Scientist: The target is a peptidyl-prolyl cis-trans isomerase: MTLTPDGLYYHDLALGTGEEAQLNDRVTIHYNGWHPDGTLFDSSVALEEPIQFVLGVREVILGWEVGIRGMKVGGRRILVIPPKLGYGSRGLPGVVPRNATLVFEVRLLDVRDQVLQSYRR

The starting binder is a nanobody, numbered sequentially along its chain: QVQLVESGGGVVQPGRSLRLSCAASGSVSRIRFMGWYRQAPGKQRELVASINVGSTITNYADSVKGRFTISRDNSKNTMYLQMNSLKPEDTAVYYCYAIDQSYPAPLDESDYLYWGQGTQVTVSS

The predicted pose of the binder on its target:
Amino acid sequence: MTLTPDGLYYHDLALGTGEEAQLNDRVTIHYNGWHPDGTLFDSSVALEEPIQFVLGVREVILGWEVGIRGMKVGGRRILVIPPKLGYGSRGLPGVVPRNATLVFEVRLLDVRDQVLQSYRR
Amino acid sequence: QVQLVESGGGVVQPGRSLRLSCAASGSVSRIRFMGWYRQAPGKQRELVASINVGSTITNYADSVKGRFTISRDNSKNTMYLQMNSLKPEDTAVYYCYAIDQSYPAPLDESDYLYWGQGTQVTVSS
Repeated sequence: MTLTPDGLYYHDLALGTGEEAQLNDRVTIHYNGWHPDGTLFDSSVALEEPIQFVLGVREVILGWEVGIRGMKVGGRRILVIPPKLGYGSRGLPGVVPRNATLVFEVRLLDVRDQVLQSYRR
Repeated sequence: QVQLVESGGGVVQPGRSLRLSCAASGSVSRIRFMGWYRQAPGKQRELVASINVGSTITNYADSVKGRFTISRDNSKNTMYLQMNSLKPEDTAVYYCYAIDQSYPAPLDESDYLYWGQGTQVTVSS
């Protein structure tokens, strides 16, 4: 496990070979989310429906922004997210307990550079 | 914005059943989790059951496992709580809740968490 300055632990299960996810990129991922005891609480894989968001604009919890940045397409990464980078002391009713550490597996499927798409005159 | 309306509450004898409904309307396409909390007189609000809308992963309080079943109608934005073998201890106001699909989002409750107004369930002889 690698510890980031923000307090995130991560481990690469597979290094990707494609585009690198950078700030302001639109990323497409699959994920699984567990409590530390191994109980699955959420999964885009089970839904067969990947999610997309822009890195760096607070569309997702900070642990994902820190942990997904720098991955390359094709990569798989485990994130261990402390409460301060997740849902804090409030949690999510019926889903994430208060002060919970969360474990995610993230698979980076695609990266789109938003600068090229926004450059039109 | 999501609006939640509960129905199906009432007064029943111990050992009988009730089925609660929670109808969601408004901006419902992003709902990821729904569930039920209850609050008995003099007690704190407690989780009863929750469901992940797409994956059907469910969670139950220990006090209701084996007696209550949460489900969702695939063609509607309606969640149900089937309550069997009701006990006096199940007497409470039952609140439906929904969590928006801001995956996984910064915590601003007004952007992601919605509550119904509650429905009374009373189990007495």

Colleague: All structures and binding effects here are computed, not measured.

Scientist: The binder's Phe33, in CDR1, rests against the target's Asp42 and Val95. Does Phe33Tyr improve, impair or maintain binding?

Colleague: It likely maintains it. Tyrosine still meets Val95 and hydrogen-bonds to Asp42, perhaps only repaying the cost of taking its hydroxyl out of water.

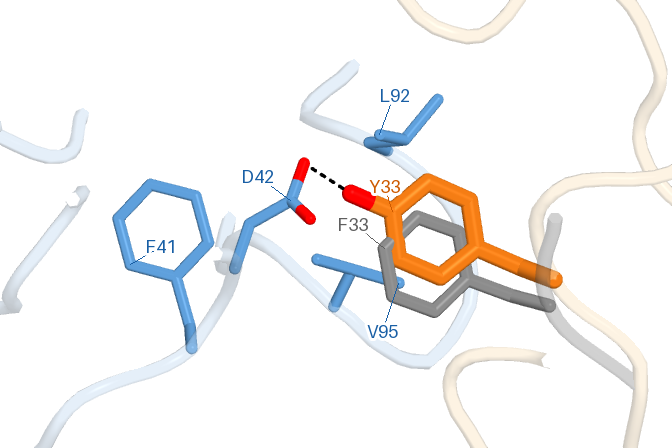
Phe33Tyr near target Asp42 and Val95, with the old side chain gray, the new one orange and target residues blue. In every panel, a dashed line is a polar contact in that particular model; a bond that most other predictions lack is treated as absent in the text.

Scientist: What is the consequence of Phe33His, at that same contact?

Colleague: Predicted binding is unaltered. Histidine touches both target residues, so a smaller ring seems sufficient, although the binder's Asn52 loses its hydrogen bond to Asp42.

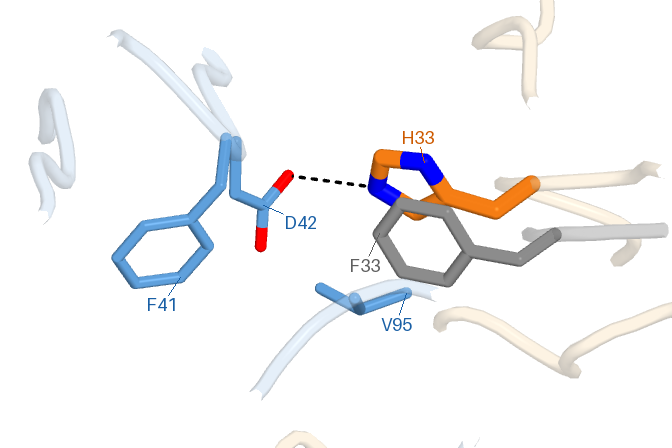
Phe33His near target Phe41, Asp42 and Val95.

Scientist: Does Phe33Gly, removing the ring, affect binding?

Colleague: It seems to: predicted binding weakens, with no reliable pose. All three rings cover target Val95, and glycine presumably leaves a gap.

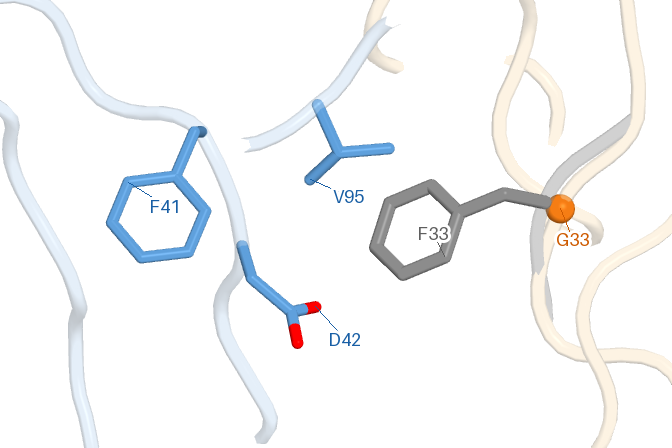
Phe33Gly laid onto the earlier pose, near target Asp42 and Val95.

Scientist: In the binder's CDR3, Tyr103 touches target Ile51, while Pro104 nestles among target Val60, Ile61, Trp64 and Phe104 and bonds to Ile61 backbone to backbone. Glu109 has no lasting contact. Does a Tyr103Glu, Pro104Ile, Glu109Leu mutant bind more tightly?

Colleague: No, predicted binding is weaker and the placement uncertain. Putting a charge beside a greasy pocket while replacing its occupant may be costly, but the changes can't be separated.

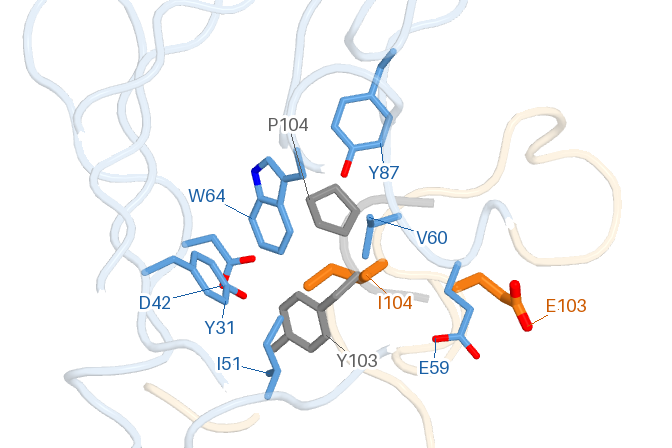
Pro104Ile and Tyr103Glu near target Ile51, Val60 and Trp64.

Scientist: The binder's Ile99, in CDR3, leans on target Leu92. Any benefit from Ile99Tyr?

Colleague: No predicted benefit, no harm. Tyrosine keeps that contact, and the binder's Tyr103 reaches target Val60. In this pose, either side chain apparently covers Leu92 adequately.

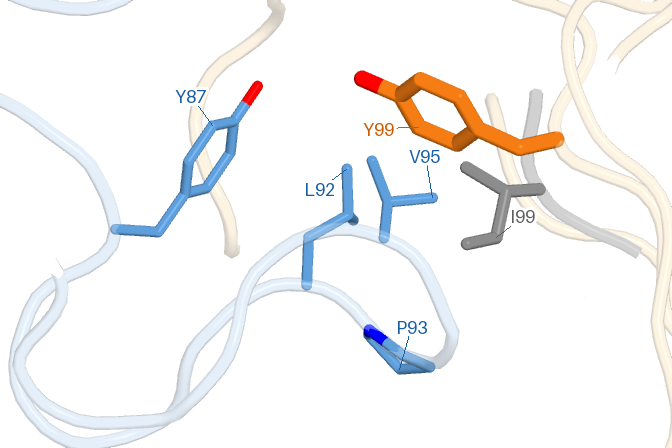
Ile99Tyr near target Leu92 and Pro93.

Scientist: The binder's Gly54, in CDR2, grazes target Leu47. In CDR3, Ala105 bonds through its backbone to target Tyr87, and Leu107 lies against Tyr87 and Arg90. Do Gly54Pro, Ala105Arg and Leu107Ser weaken or strengthen the grip?

Colleague: Neither, the modelled grip is essentially unchanged. Proline settles against target Leu47, arginine keeps the backbone bond, and serine only brushes Tyr87. Gains and losses may cancel.

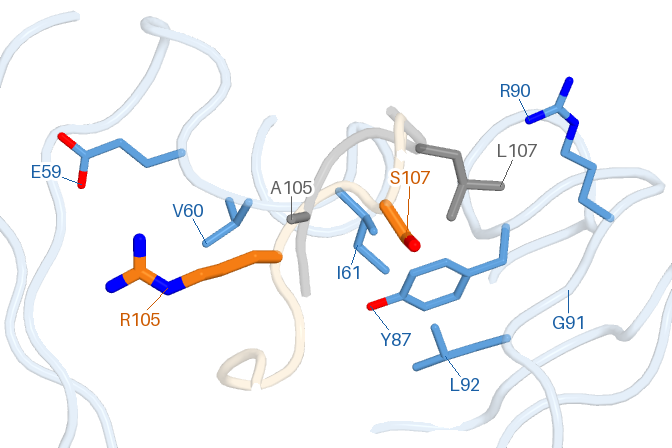
Ala105Arg and Leu107Ser near target Tyr87 and Arg90.

Scientist: In the binder's CDR2, Ser50 hydrogen-bonds to the target's Gly94 backbone and Ile57 touches target Leu40. Its Tyr97, in CDR3, lies on target Pro93. What's your estimate for Ser50Glu, Ile57Val and Tyr97Lys?

Colleague: They likely impair binding, and no dependable pose emerges. Two new charges against the uncharged Pro93–Gly94 stretch could be responsible, though neither is isolated.

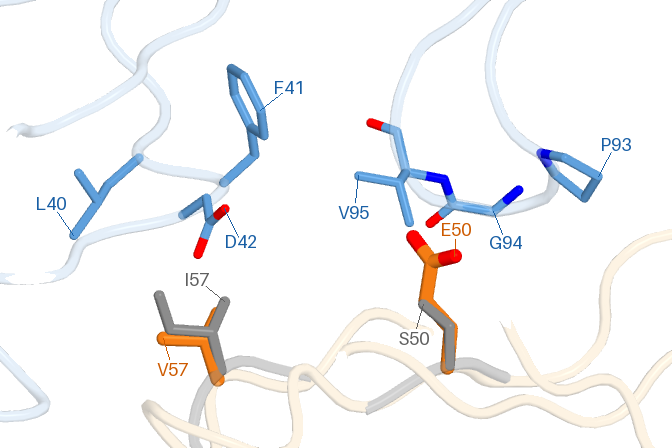
Ile57Val and Ser50Glu laid onto the earlier pose, near target Leu40 and Gly94.

Scientist: The binder's Pro106, in CDR3, contacts target Arg58 and Val60. What follows from Pro106Gly?

Colleague: Greatly enhanced predicted binding, so this mutant replaces the starting design as the reference. The pose shifts: Gly106 bonds through its backbone to target Arg90, and the binder's Pro104 leaves target Ile61 and Trp64. The binder's Tyr103 now sits among the target's Tyr31, Phe41, Trp64 and Phe104, hydrogen-bonding to Asp42. Glycine probably permits a loop shape that proline's ring forbids.

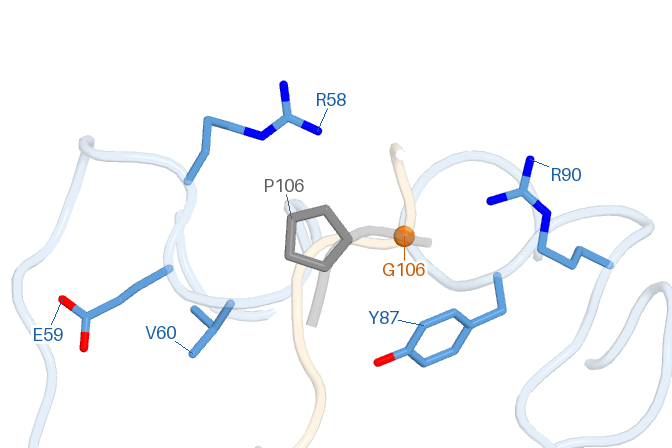
Pro106Gly near target Arg58, Val60 and Arg90.

Scientist: The binder's Phe33 still touches target Asp42 and Val95. Does Phe33Tyr matter in this reference?

Colleague: It seems to: predicted binding weakens. Tyrosine adds contact with target Leu92, and both it and the binder's Arg32 bond to Asp42. But the binder's Tyr103 loses its packing on target Tyr31, Phe41 and Asp42. A once neutral change may now compete with the repositioned CDR3.

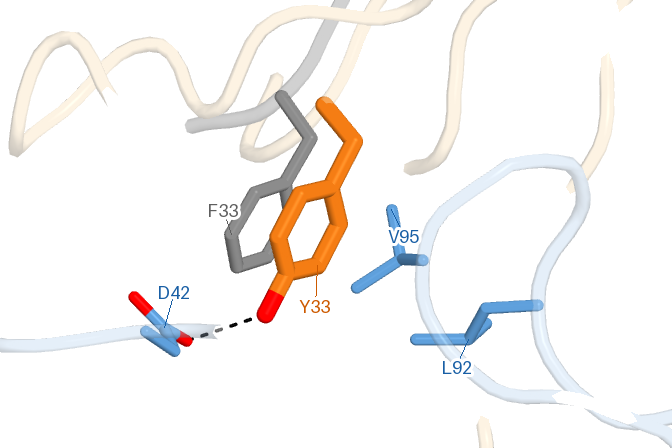
Phe33Tyr near target Asp42, Leu92 and Val95.

Scientist: The binder's Asn59, in CDR2, skims target Gly94, its Ile99 covers target Leu92 and Pro93, and its Glu109 now forms a salt bridge with target Arg90. Is binding tighter with Asn59Trp, Ile99Phe and Glu109Leu?

Colleague: No, it's predicted to be far weaker, without a credible pose. Leucine cannot keep the salt bridge, and two larger rings might crowd this target loop. Which matters most is unresolved.

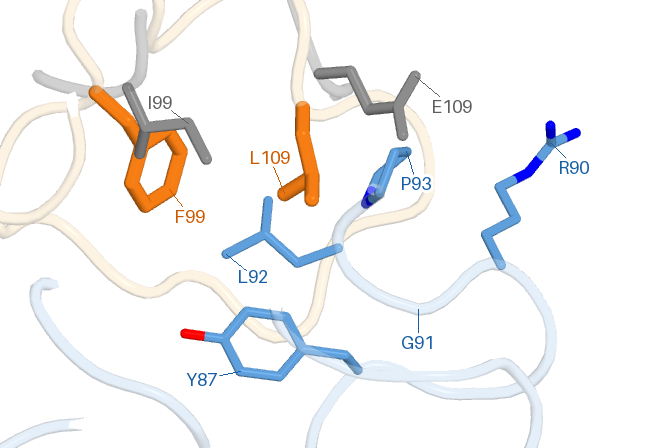
Glu109Leu and Ile99Phe near target Arg90, Leu92 and Pro93.

Scientist: The binder's Ala105 now sits against target Arg58 and Val60. Anything gained from Ala105Trp?

Colleague: Nothing, it's a predicted liability. Tryptophan also reaches target Ile61, but the binder's Tyr103 loses its backbone bond to Ile61 and its packing on Phe41 and Asp42. Arginine was tolerated in the earlier pose, alongside other changes; here a bulky ring seems to dislodge Tyr103.

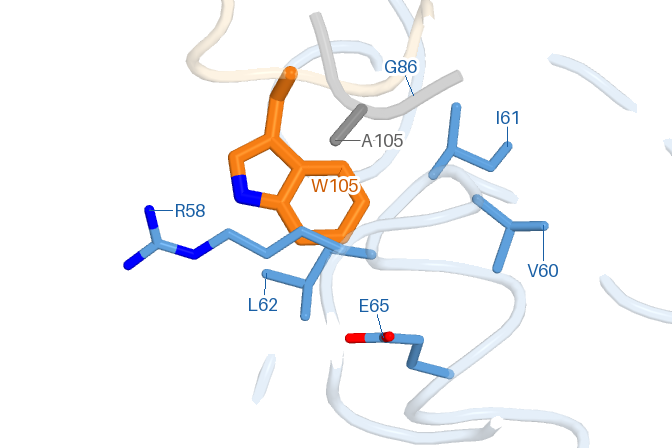
Ala105Trp near target Arg58, Val60 and Ile61.

Scientist: The binder's Tyr103 fills that aromatic pocket, its Pro104 backbone bonds to target Tyr87, and its Leu113, also in CDR3, touches target Pro93. Do Tyr103Arg, Pro104Ala and Leu113Ser loosen or tighten the grip?

Colleague: They loosen it, by prediction. The pose moves, arginine and serine find no stable partners, and alanine just grazes target Tyr87 and Leu92. Emptying the pocket is a plausible cause, though the other changes may contribute.

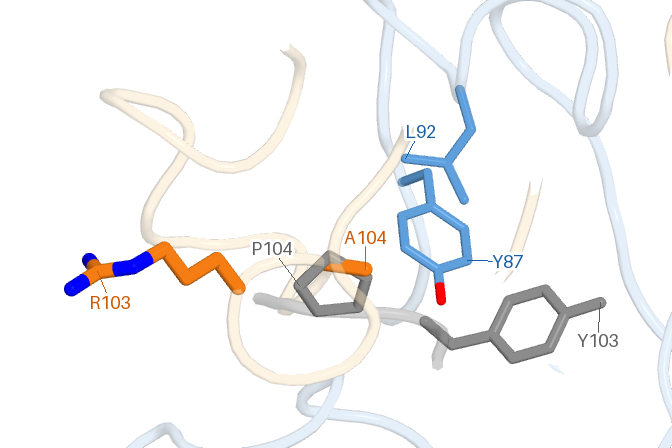
Tyr103Arg and Pro104Ala near target Tyr87 and Leu92, with the old binder laid onto the new pose.

Scientist: The binder's Ile57 spans target Leu40, Phe41 and Asp42, while its Gly54 and Leu107 lightly touch target Leu47 and Arg90, respectively. How would you rate Gly54Met, Ile57Gly and Leu107Tyr?

Colleague: They likely impair binding severely, leaving no trustworthy pose. Glycine removes the side chain covering that target strand, which may hurt, as might the added bulk elsewhere.

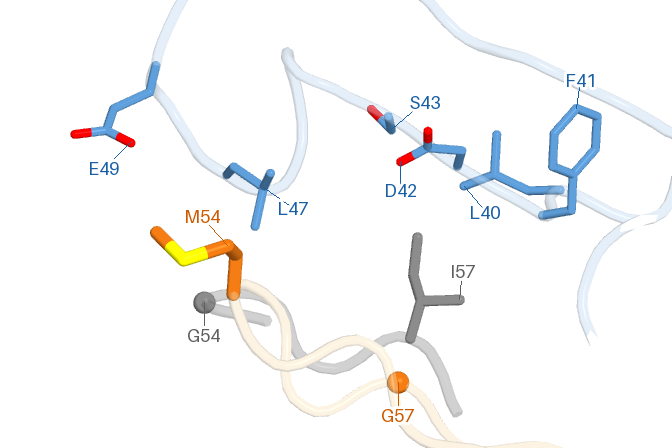
Gly54Met and Ile57Gly near target Leu40, Phe41 and Leu47.

Scientist: The binder's Arg32, in CDR1, has no stable contact, and its Phe33 meets target Asp42 and Val95. Its Asn52, in CDR2, hydrogen-bonds to Asp42 and the Phe41 backbone. What do Arg32Lys, Phe33Tyr and Asn52Leu do together?

Colleague: They enhance predicted binding, and this becomes the reference. Lysine forms a salt bridge with Asp42, leucine packs against it, and tyrosine bonds to the Phe41 backbone while keeping Val95. Tyrosine alone was unfavorable in the previous reference, so it may need these neighbors, or they may outweigh it.

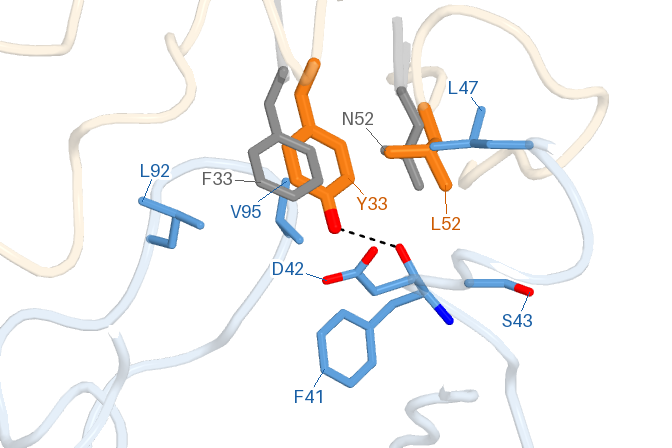
Phe33Tyr and Asn52Leu near target Phe41, Asp42 and Val95.

Scientist: The binder's Asp100, in CDR3, makes no steady contact. Does Asp100Arg affect binding?

Colleague: It seems to: predicted binding improves, making this the reference. Arginine has no steady target partner either, so the contacts don't explain the gain.

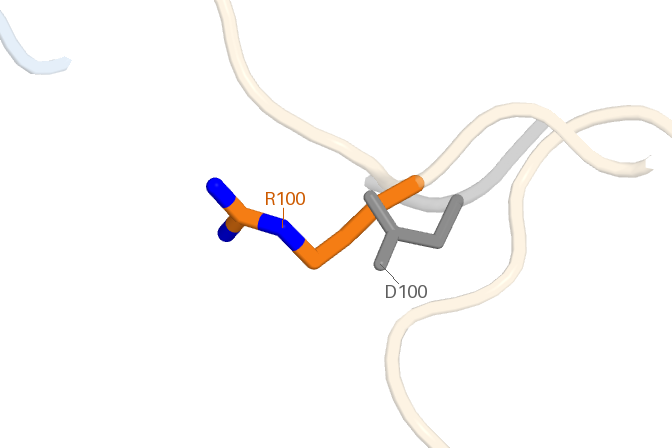
Asp100Arg, with no target residue close enough to be drawn.

Scientist: The binder's Ile99 rests on target Leu92. Does the Ile99Leu mutant bind more tightly?

Colleague: No, modelled binding is weaker. Leucine retains that contact, but the binder's Asn59 loses its bond to the target's Gly94 backbone, and its Tyr97 switches from the Pro93 backbone to that of Gly94. Tyrosine was tolerated in the original pose, so side-chain shape may matter more in this one.

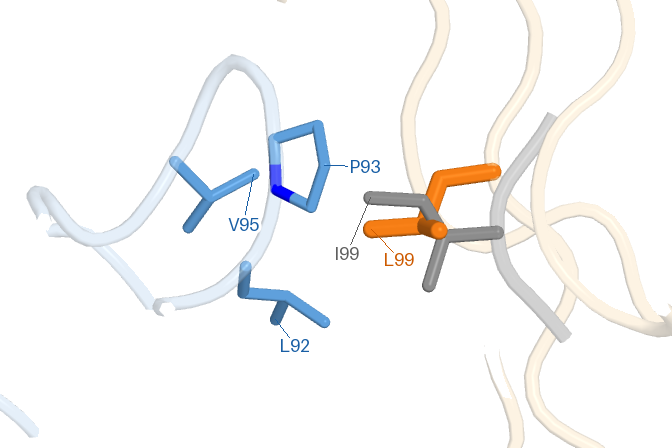
Ile99Leu near target Leu92, Pro93 and Val95.

Scientist: The binder's Leu52 lies against target Asp42. Any advantage in Leu52His?

Colleague: None, it's predicted to hurt. Histidine hydrogen-bonds to Asp42 and touches target Leu47. With the binder's Lys32 already paired to Asp42 in the reference, another polar partner may be worth less than leucine's fit.

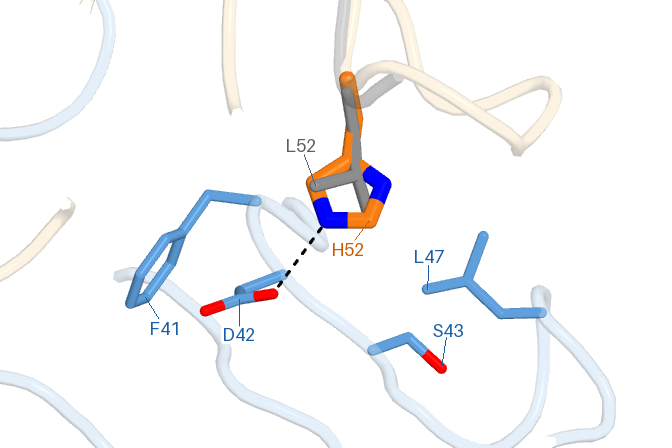
Leu52His near target Asp42 and Leu47.

Scientist: Besides that Leu52 contact, the binder's Ile57 covers target Leu40 and Phe41, and its Glu109 now just brushes target Arg90. Do Leu52Ile, Ile57Leu and Glu109Asp weaken or strengthen the grip?

Colleague: They weaken the predicted grip greatly, and the binder can't be placed with confidence. Each preserves its chemistry, which suggests that branching or reach matters, though no single change can be blamed.

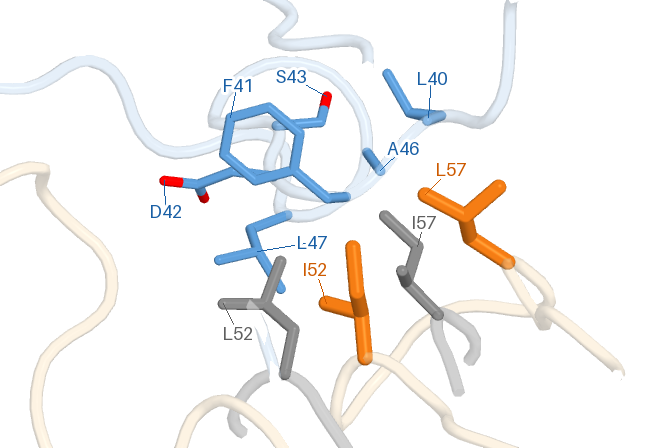
Ile57Leu and Leu52Ile near target Leu40, Phe41 and Asp42.

Scientist: Which design is best overall?

Colleague: The one carrying Pro106Gly, Arg32Lys, Phe33Tyr, Asn52Leu and Asp100Arg. Its predicted binding is far better than the start's, with moderate confidence in the interface: QVQLVESGGGVVQPGRSLRLSCAASGSVSRIKYMGWYRQAPGKQRELVASILVGSTITNYADSVKGRFTISRDNSKNTMYLQMNSLKPEDTAVYYCYAIRQSYPAGLDESDYLYWGQGTQVTVSS

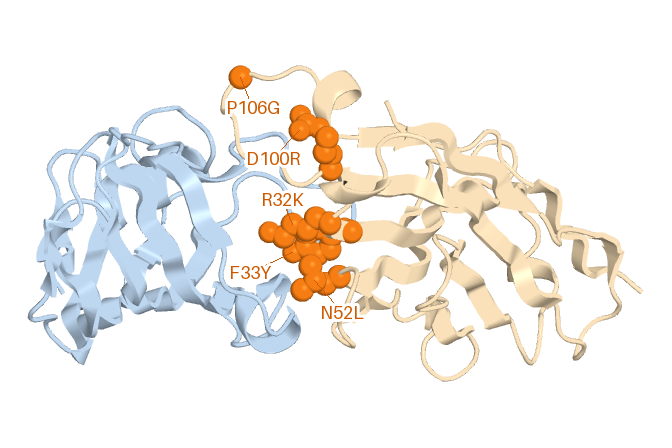
The final complex, with the target pale blue, the binder pale orange and side chains that differ from the start as orange spheres.

Scientist: What does this target want from a binder?

Colleague: Around the target's Leu40, Phe41 and Asp42, the predictions favor a ring at binder position 33 and isoleucine at 57, with Lys32, Tyr33 and Leu52 working as a set. Along the target's Leu92–Gly94 loop, they favor keeping the binder's Ile99, Tyr97 and Leu113 for packing, and Tyr37, Ser50 and Asn59 for hydrogen bonds to the target's backbone.

In CDR3 they favor flexible Gly106, small Ala105 and aromatic Tyr103, which ends up against target Val60 and Ile61. Arg100 is favored for no evident reason.

They disfavor glycine at binder position 33, histidine at 52, leucine at 99 and tryptophan at 105, and, less certainly, charges at 50, 97 or 103. An added contact is no help to predicted binding if it costs better ones nearby.